Target: a bacterial nucleotidyltransferase, with the sequence MPDTDLPIPIPMDRIADFCRRWKITEFALFGSVLRDDFGPESDVDVLVTFEPGARIGLVSFARLERELGAILDRPVDVAMKRAILHHPGHPSHKDILTTARVLYAA

Starting nanobody (VHH), numbered sequentially along the chain: EVQLVESGGGLVQPGGSLTLSCAASGSTFGIADMAWYRQAPGKKRELVAGITLDGDTVYMDSVKGRFTISRDNAKNSVYLQMNSLRAEDTAVYYCAADDELRDYTNYWGQGTLVTVSS

The two are predicted to dock like this:
Amino acid sequence: MPDTDLPIPIPMDRIADFCRRWKITEFALFGSVLRDDFGPESDVDVLVTFEPGARIGLVSFARLERELGAILDRPVDVAMKRAILHHPGHPSHKDILTTARVLYAA
Amino acid sequence: EVQLVESGGGLVQPGGSLTLSCAASGSTFGIADMAWYRQAPGKKRELVAGITLDGDTVYMDSVKGRFTISRDNAKNSVYLQMNSLRAEDTAVYYCAADDELRDYTNYWGQGTLVTVSS
């Protein structure tokens, strides 16, 4: 999927602010938002990389997902790149890493 | 490795109540956040409720006022009191935890089935 064909508006100024506040150094999209099967009720799949040494617990991660969902005006599923790299044998993880489209990098 | 053991699932009528329990063991540095997730057939796993070590909480909107998460730090255990159960609460419920050292992965239990049916 070319970057000019994203099916939803991406407010990059709000995304950049979000990434700075949550200490995210790389923000990428993957999954159906990059394909023709993305619909009005589709979740947005997001891949993030945090600053080295930044820690995020389950509760803060849930708040992060809710805030991002408000920014994108739809439910989001956030995956951490370091968690995917920690489990490299999972078949879907290779597809995520090779197809993800980076929108923000610090 | 951290191991999580859930209990308390079962069959209940709409409007009924259940309490889920989960005990964590095997953490070298202690359990930090704990949470309950659920997954209904054909749906994605979703957060139901979470609780920090200090007792701060988060709930999904559809369960606020009906479900209460609590924890016993001495036992490394988390509980989910589920009241006013509805058919849409039917799912496998999973306990999740992180520990203070591990920042890359969450630990998961095997799940306990909750069925709300008349």

All structures and outcomes described here were computational predictions, and none was measured.

## Variant 1

The predicted effect of p.Thr52Leu/p.Asp103Trp/p.Tyr104Gln was strongly negative. In the starting nanobody, CDR2 residue Thr52 lay against target Val59, while in CDR3 Asp103 formed a salt bridge with target Arg82 and Tyr104 rested on that same arginine. The variant could not be placed reliably on the target, so its contacts were unknown and no single replacement could be blamed. The starting design was retained.

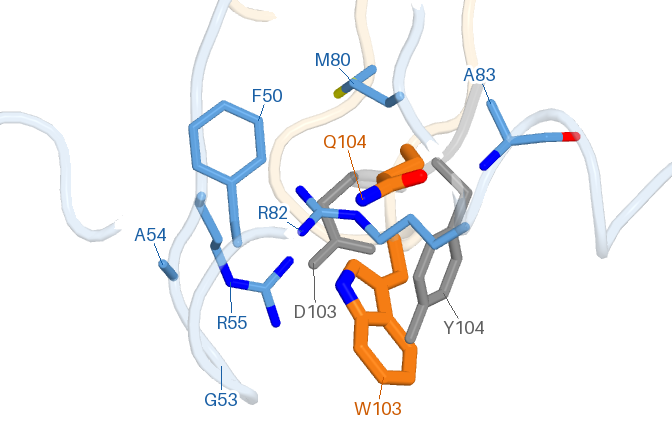
Replacements p.Tyr104Gln/p.Asp103Trp laid onto the earlier pose near target Arg55, Met80 and Arg82, with old side chains gray, new ones orange and target residues blue. Throughout, dashed lines are the polar contacts of just the one model drawn; a bond that most other predictions lack is treated as absent in the text.

## Variant 2

With p.Tyr59Leu, the nanobody ranked about level with the start, and the replacement was not kept. This CDR2 position hydrogen-bonded to target Arg66 through its backbone, which leucine did as readily as tyrosine. Elsewhere, binder Tyr104 gained a hydrogen bond to target Arg82 without evident benefit.

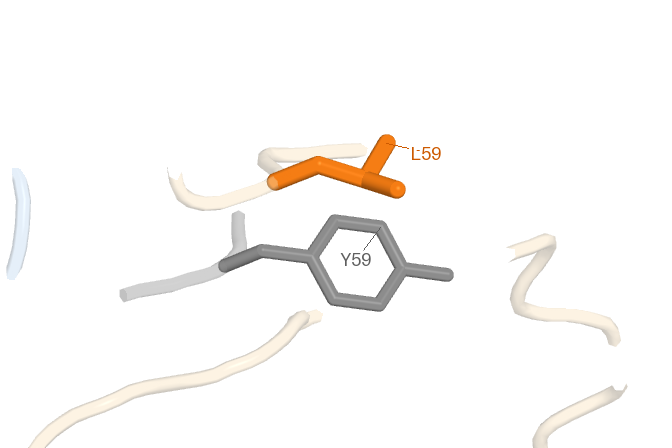
Replacement p.Tyr59Leu, with no target residue near enough to be drawn.

## Variant 3

Predicted affinity rose with p.Val58Ile. Valine at this CDR2 position had contacted only target Val59, whereas isoleucine also reached Ala62, Arg63 and Arg66 along the same helix. Its extra carbon probably improved the fit against this surface, where even the arginines offer nonpolar stems. Although binder Asp61 lost its salt bridge to target Arg66, the variant became the best design so far.

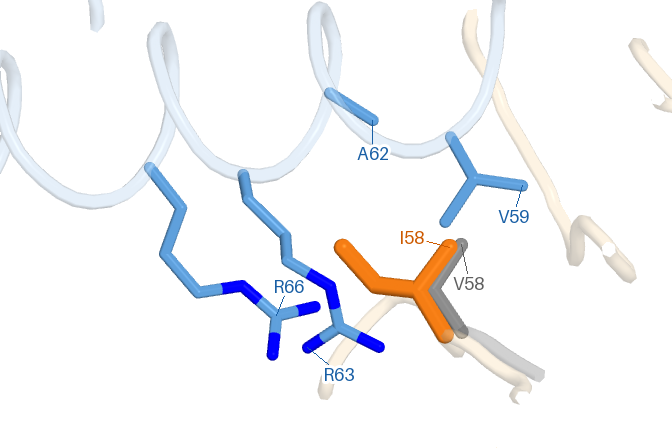
Replacement p.Val58Ile beside target Val59, Ala62, Arg63 and Arg66.

## Variant 4

Adding p.Tyr59Trp left predicted affinity essentially unchanged, and it was not carried forward. The backbone hydrogen bond to target Arg66 survived the larger ring. In CDR3, Tyr104 left target His86 for Ile56, Met80 and a hydrogen bond to the Ala54 backbone. Binder Asp103 also lost its salt bridge to target Arg82, suggesting that this part of the loop could trade contacts at little cost.

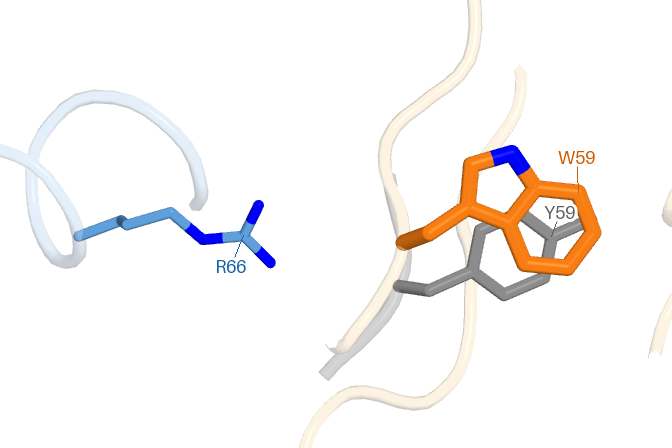
Replacement p.Tyr59Trp next to target Arg66.

## Variant 5

By the model, p.Glu100Ile made the nanobody neither more nor less likely to bind. The CDR3 glutamate had no consistent contact with the target, and the isoleucine formed a hydrogen bond to target Arg55 through its backbone. The hydrophobic side chain itself found no partner, which may explain the lack of gain. Glu100 stayed.

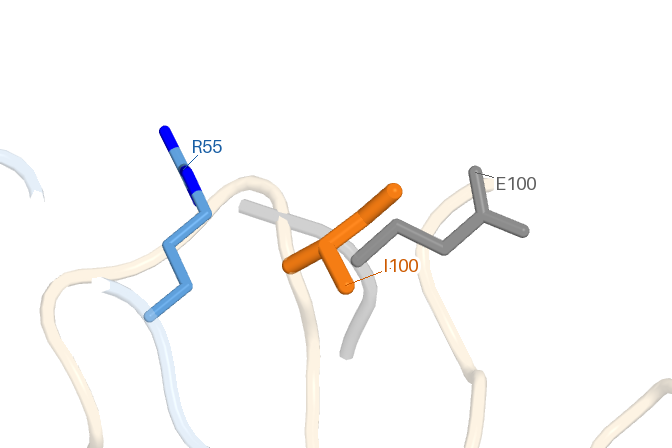
Replacement p.Glu100Ile near target Arg55.

## Variant 6

The p.Ala35Ile variant ranked lower than the best design so far and was dropped. Alanine in CDR1 had only grazed target Leu58, while isoleucine pressed against Leu58 and Val59. Binder Tyr104 gained contact with target Met80 and a hydrogen bond to Arg82, but framework Lys44 lost its salt bridge to target Asp77. The branched side chain may have been too bulky here, shifting the nanobody even as it added hydrophobic contact.

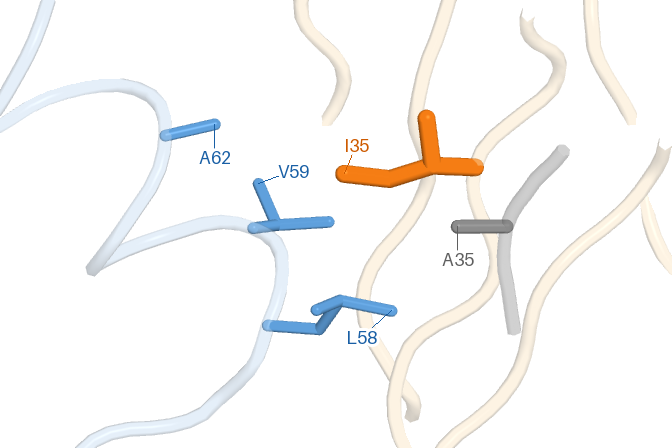
Replacement p.Ala35Ile with target Leu58, Val59 and Ala62.

## Variant 7

The predicted effect of p.Tyr59Phe was neutral, so tyrosine was retained. Removing the hydroxyl left the backbone hydrogen bond to target Arg66 intact. Together with the leucine and tryptophan results, this suggested that binder position 59 contributed mainly through its main chain.

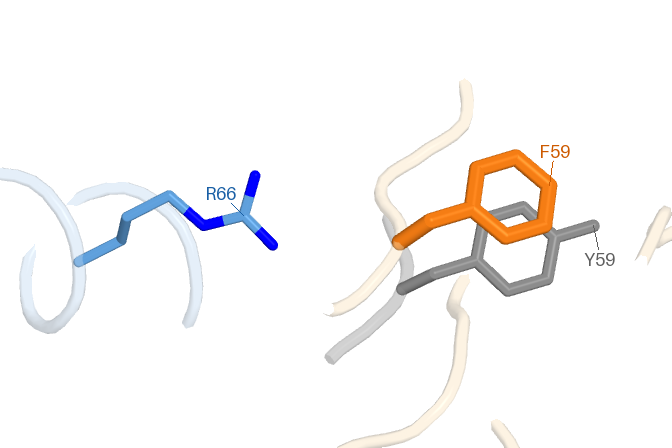
Replacement p.Tyr59Phe alongside target Arg66.

## Variant 8

Replacement p.Thr57Asp made no appreciable difference to the ranking and was set aside. Both residues used their CDR2 backbone to hydrogen-bond with target Arg63, and the new negative charge formed no salt bridge with it. Placing an acid near an arginine was apparently not enough. Meanwhile, binder Tyr104 exchanged target His86 for Met80.

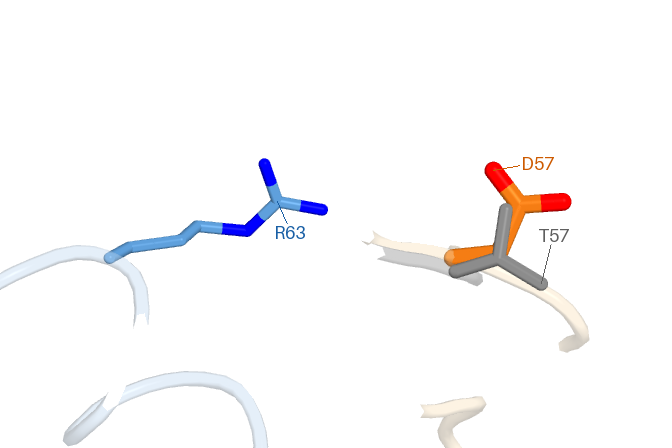
Replacement p.Thr57Asp beside target Arg63.

## Variant 9

Introducing p.Asp56Pro was predicted to destabilize the complex. The CDR2 aspartate had formed a salt bridge with target Arg63, which proline merely brushed, and binder Asp103 also lost contact with target Arg55. The missing charge pair was a plausible cause, although proline also restricts the backbone and could have strained the loop. Asp56 was kept.

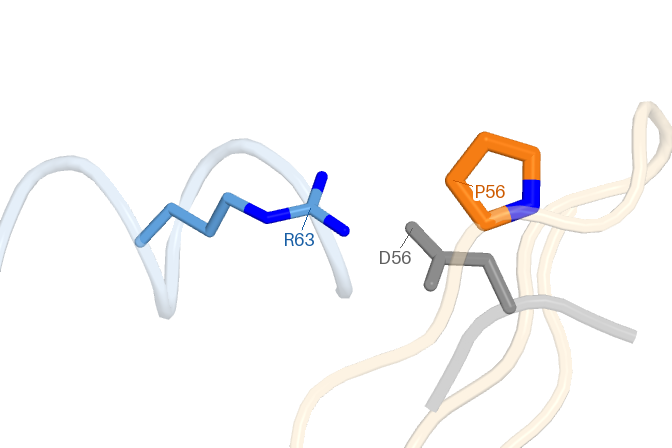
Replacement p.Asp56Pro near target Arg63.

## Variant 10

The combination p.Asp33Leu/p.Tyr59Lys/p.Asp103Lys was far less likely to bind, by the model, and was discarded. CDR1 residue Asp33 had nestled against target Gly57, Leu58 and Val59, hydrogen-bonding to the backbone of Leu58 and Val59. Binder Tyr59 had bonded to target Arg66, and binder Asp103 had engaged target Arg55, Ile56 and Arg82.

No dependable pose emerged for the variant. A leucine side chain cannot accept hydrogen bonds, and lysine at 103 would bring positive charge toward arginines, but these possible causes could not be separated.

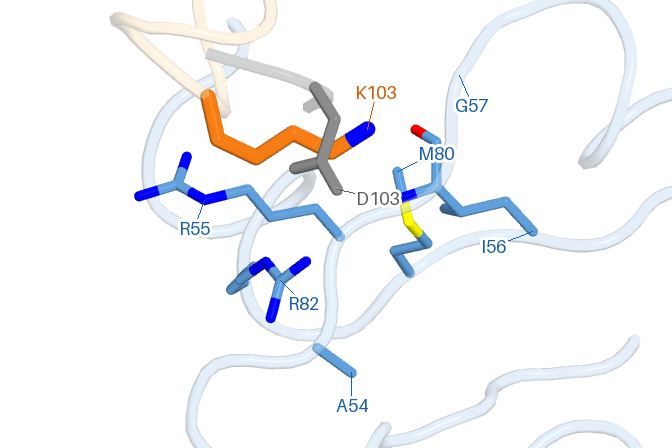
Replacement p.Asp103Lys laid onto the earlier pose, among target residues including Arg55, Ile56 and Arg82.

## Variant 11

With p.Leu101Asn, the nanobody ranked higher, and Asn101 joined Ile58 in the best design so far. The CDR3 leucine had lacked a stable target contact in the preceding best design, and asparagine only skimmed target Arg55. Binder Tyr104 moved from target His86 to Met80, and binder Asp103 stopped resting on target Arg55. These contacts did not explain the gain, though a polar residue may have better suited a position largely outside the interface.

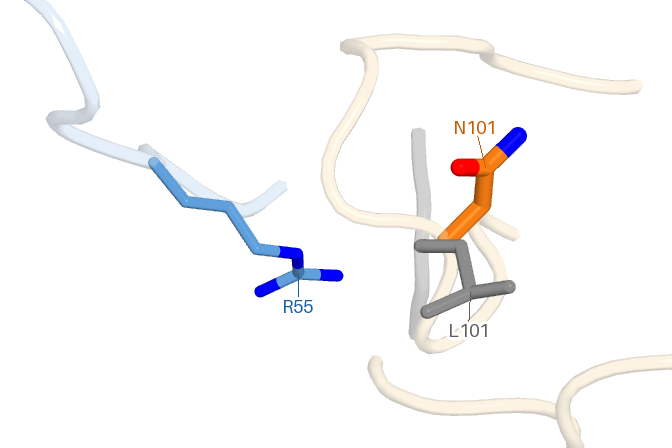
Replacement p.Leu101Asn next to target Arg55.

## Variant 12

Predicted affinity fell sharply with p.Asp33Ile/p.Tyr59Trp/p.Tyr104Val, which was not kept. Beforehand, binder Asp33 had bonded to the target backbone at Leu58 and Val59, Tyr59 to target Arg66, and Tyr104 had covered target Ile56 and Met80. The variant's placement was too uncertain to assign contacts. Since Trp59 alone had been neutral earlier, suspicion fell on the other replacements, without distinguishing between them.

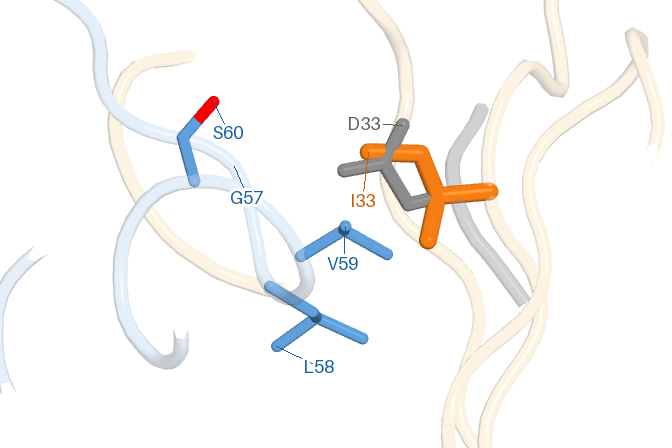
Replacement p.Asp33Ile with target Gly57, Leu58, Val59 and Ser60.

## Variant 13

The single replacement p.Ile51Tyr ranked far lower and was rejected. Old and new residues alike made only marginal contact with target Val59, but their CDR2 neighbors suffered. Asp56 lost its salt bridge and Thr57 its backbone hydrogen bond, both with target Arg63. Binder Ile58 lost target Ala62, which framework Leu47 picked up. The large ring probably displaced the stretch of CDR2 that followed the target helix.

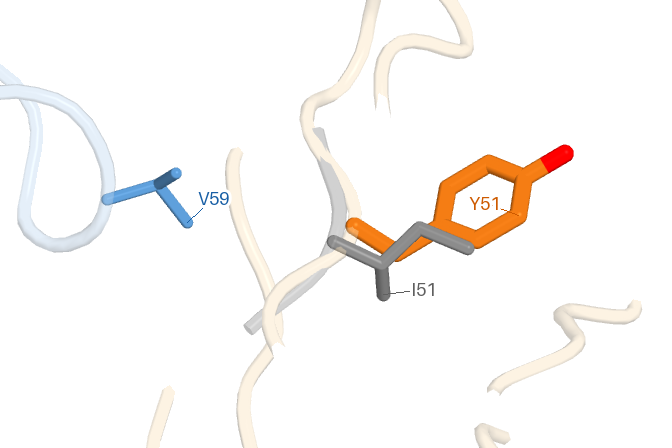
Replacement p.Ile51Tyr near target Val59.

## Variant 14

Together, p.Thr52Tyr/p.Ala96Tyr/p.Asp99Glu were predicted to destabilize the complex severely, and none was adopted. Binder Thr52 had leaned on target Val59, while in CDR3 Ala96 had lightly touched target Leu58 and the Asp99 backbone had bonded to target Arg55. The model found no convincing arrangement for the variant. Tyrosines in place of small residues might have crowded the target helix, but their individual effects were unknown.

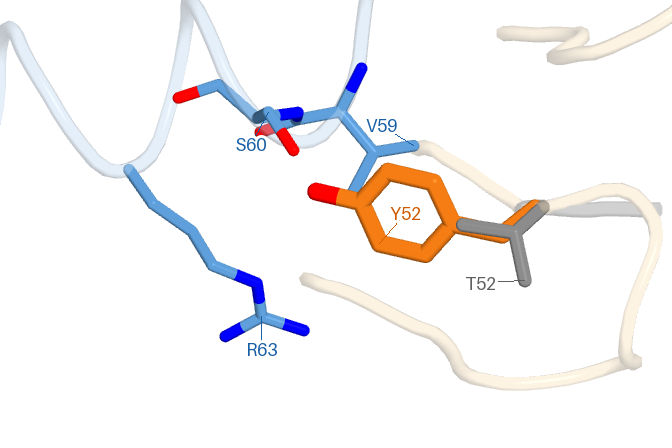
Replacement p.Thr52Tyr laid onto the earlier pose beside target Val59, Ser60 and Arg63.

## Variant 15

For p.Asp33Ile/p.Asp103Glu/p.Tyr104Trp, the predicted effect was large and negative, leaving the best design so far unchanged. The replaced residues had supplied, respectively, hydrogen bonds to the target backbone at Leu58 and Val59, a salt bridge to target Arg82, and packing against target Ile56 and Met80. No trustworthy pose was obtained. Every variant lacking Asp33 had ended this way, pointing to its importance, although it was never replaced alone.

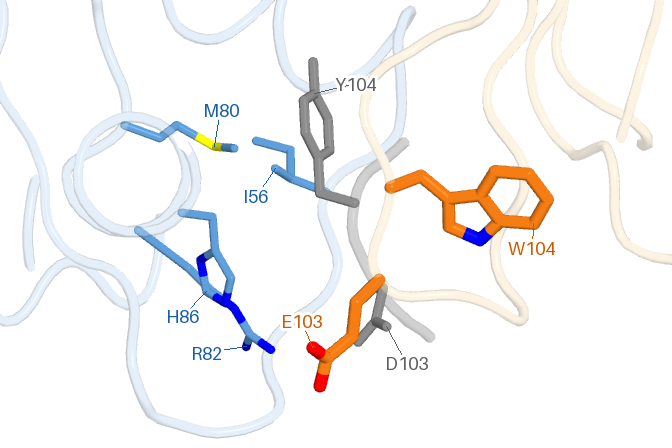
Replacements p.Tyr104Trp/p.Asp103Glu laid onto the earlier pose with target Ile56, Met80, Arg82 and His86.

## Variant 16

The nanobody carrying p.Ala35Ile/p.Thr52Met/p.Asp98Asn was much less likely to bind, by the model, and was dropped. Ile35 again pressed on target Leu58 and Val59, and Met52 kept threonine's contact with target Val59. In CDR3, Asn98 preserved aspartate's packing on target Leu58 and the hydrogen bond to its backbone, but not the salt bridge to target Arg55.

Binder Asp99 lost its backbone bond to that arginine, and Lys44 again parted from target Asp77. Ile35 had been unfavorable alone and probably contributed, but the other replacements' shares were unresolved.

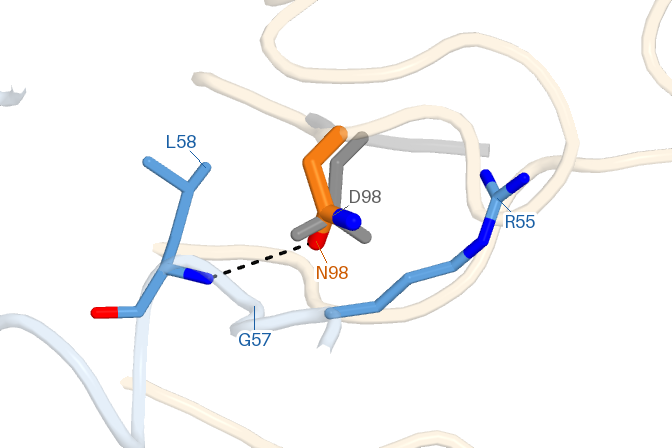
Replacement p.Asp98Asn with target Arg55, Gly57 and Leu58.

## Variant 17

Predicted affinity held steady with p.Tyr104His, and tyrosine stayed. The CDR3 tyrosine had lain against target Ile56 and Met80, whereas histidine lay against Met80 and Arg82. The smaller aromatic ring seemed to serve about equally well on this patch.

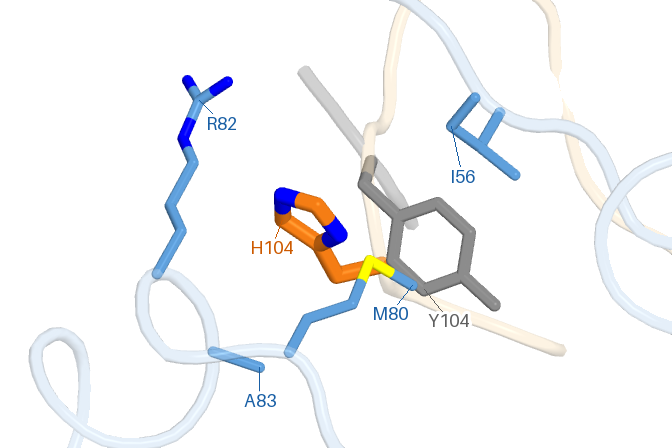
Replacement p.Tyr104His among target Ile56, Met80, Arg82 and Ala83.

## Variant 18

The CDR3 replacements p.Asp98Trp/p.Glu100Pro/p.Asp103Glu were predicted to stabilize the complex and were carried forward. Trp98 gave up aspartate's salt bridge to target Arg55 and hydrogen bond to the Leu58 backbone, instead spreading across target Arg55, Ile56, Gly57 and Leu58. Pro100 made a backbone hydrogen bond to target Arg55, which glutamate had scarcely reached, while binder Asp99 lost its own. Glu103 lost the salt bridge to target Arg82 and found no lasting partner.

Binder Ala35 gained packing with target Leu58 as Asn106 lost it, and Tyr104 moved from target Met80 to His86. The broad tryptophan ring and a loop stiffened by proline may have outweighed the lost charge pairs, but no replacement was tested in isolation.

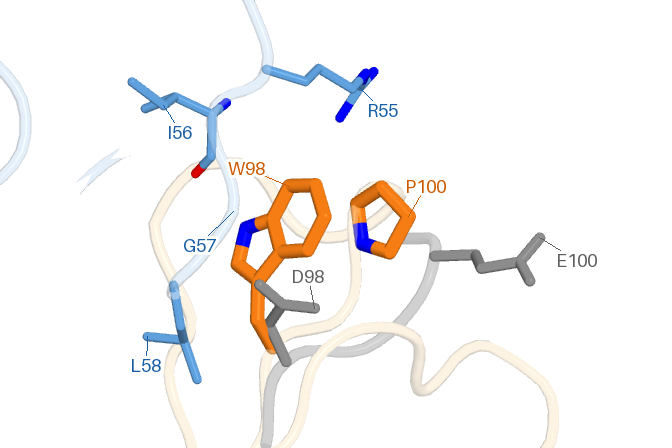
Replacements p.Asp98Trp/p.Glu100Pro beside target Arg55, Ile56, Gly57 and Leu58.

## Final design

The overall best was variant 18, carrying p.Val58Ile/p.Asp98Trp/p.Glu100Pro/p.Leu101Asn/p.Asp103Glu. It ranked far higher than the start, and its interface was predicted with moderate confidence.

Final sequence: EVQLVESGGGLVQPGGSLTLSCAASGSTFGIADMAWYRQAPGKKRELVAGITLDGDTIYMDSVKGRFTISRDNAKNSVYLQMNSLRAEDTAVYYCAAWDPNREYTNYWGQGTLVTVSS

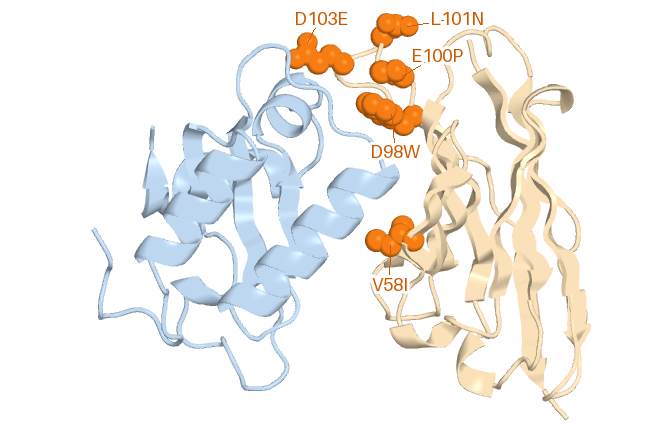
The whole final complex, with the target pale blue, the binder pale orange and side chains differing from the start as orange spheres.

## What the predictions favored

The modelled interface centered on the target helix from Leu58 to Arg66 and the loop from Arg55 leading into it. At the start of the helix, the predictions favored keeping binder Asp33, whose carboxylate suits the free backbone amides typical of such a site, with small residues at 35 and probably 52. Along the helix, they favored hydrophobic isoleucine at binder position 58 and an acid at 56 facing target Arg63. Framework Lys44 supplied a positive partner for target Asp43 and Asp77.

In CDR3, the predictions preferred polar Asn101 to leucine, and favored Trp98, Pro100 and Glu103 as a set, with the large aromatic covering the target loop. Binder position 104 accepted tyrosine or histidine. Positions 57 and 59 bonded through their backbones and gained nothing from the side chains tried.

The changes to avoid, by the model, were added bulk at binder positions 35 and 51, proline at 56, and combinations that made 33 hydrophobic or enlarged 52. Extra contact did not by itself raise predicted affinity, and it appeared most useful where it extended the packing from target Arg55 to Arg66 while sparing the salt bridges of binder Lys44 and Asp56.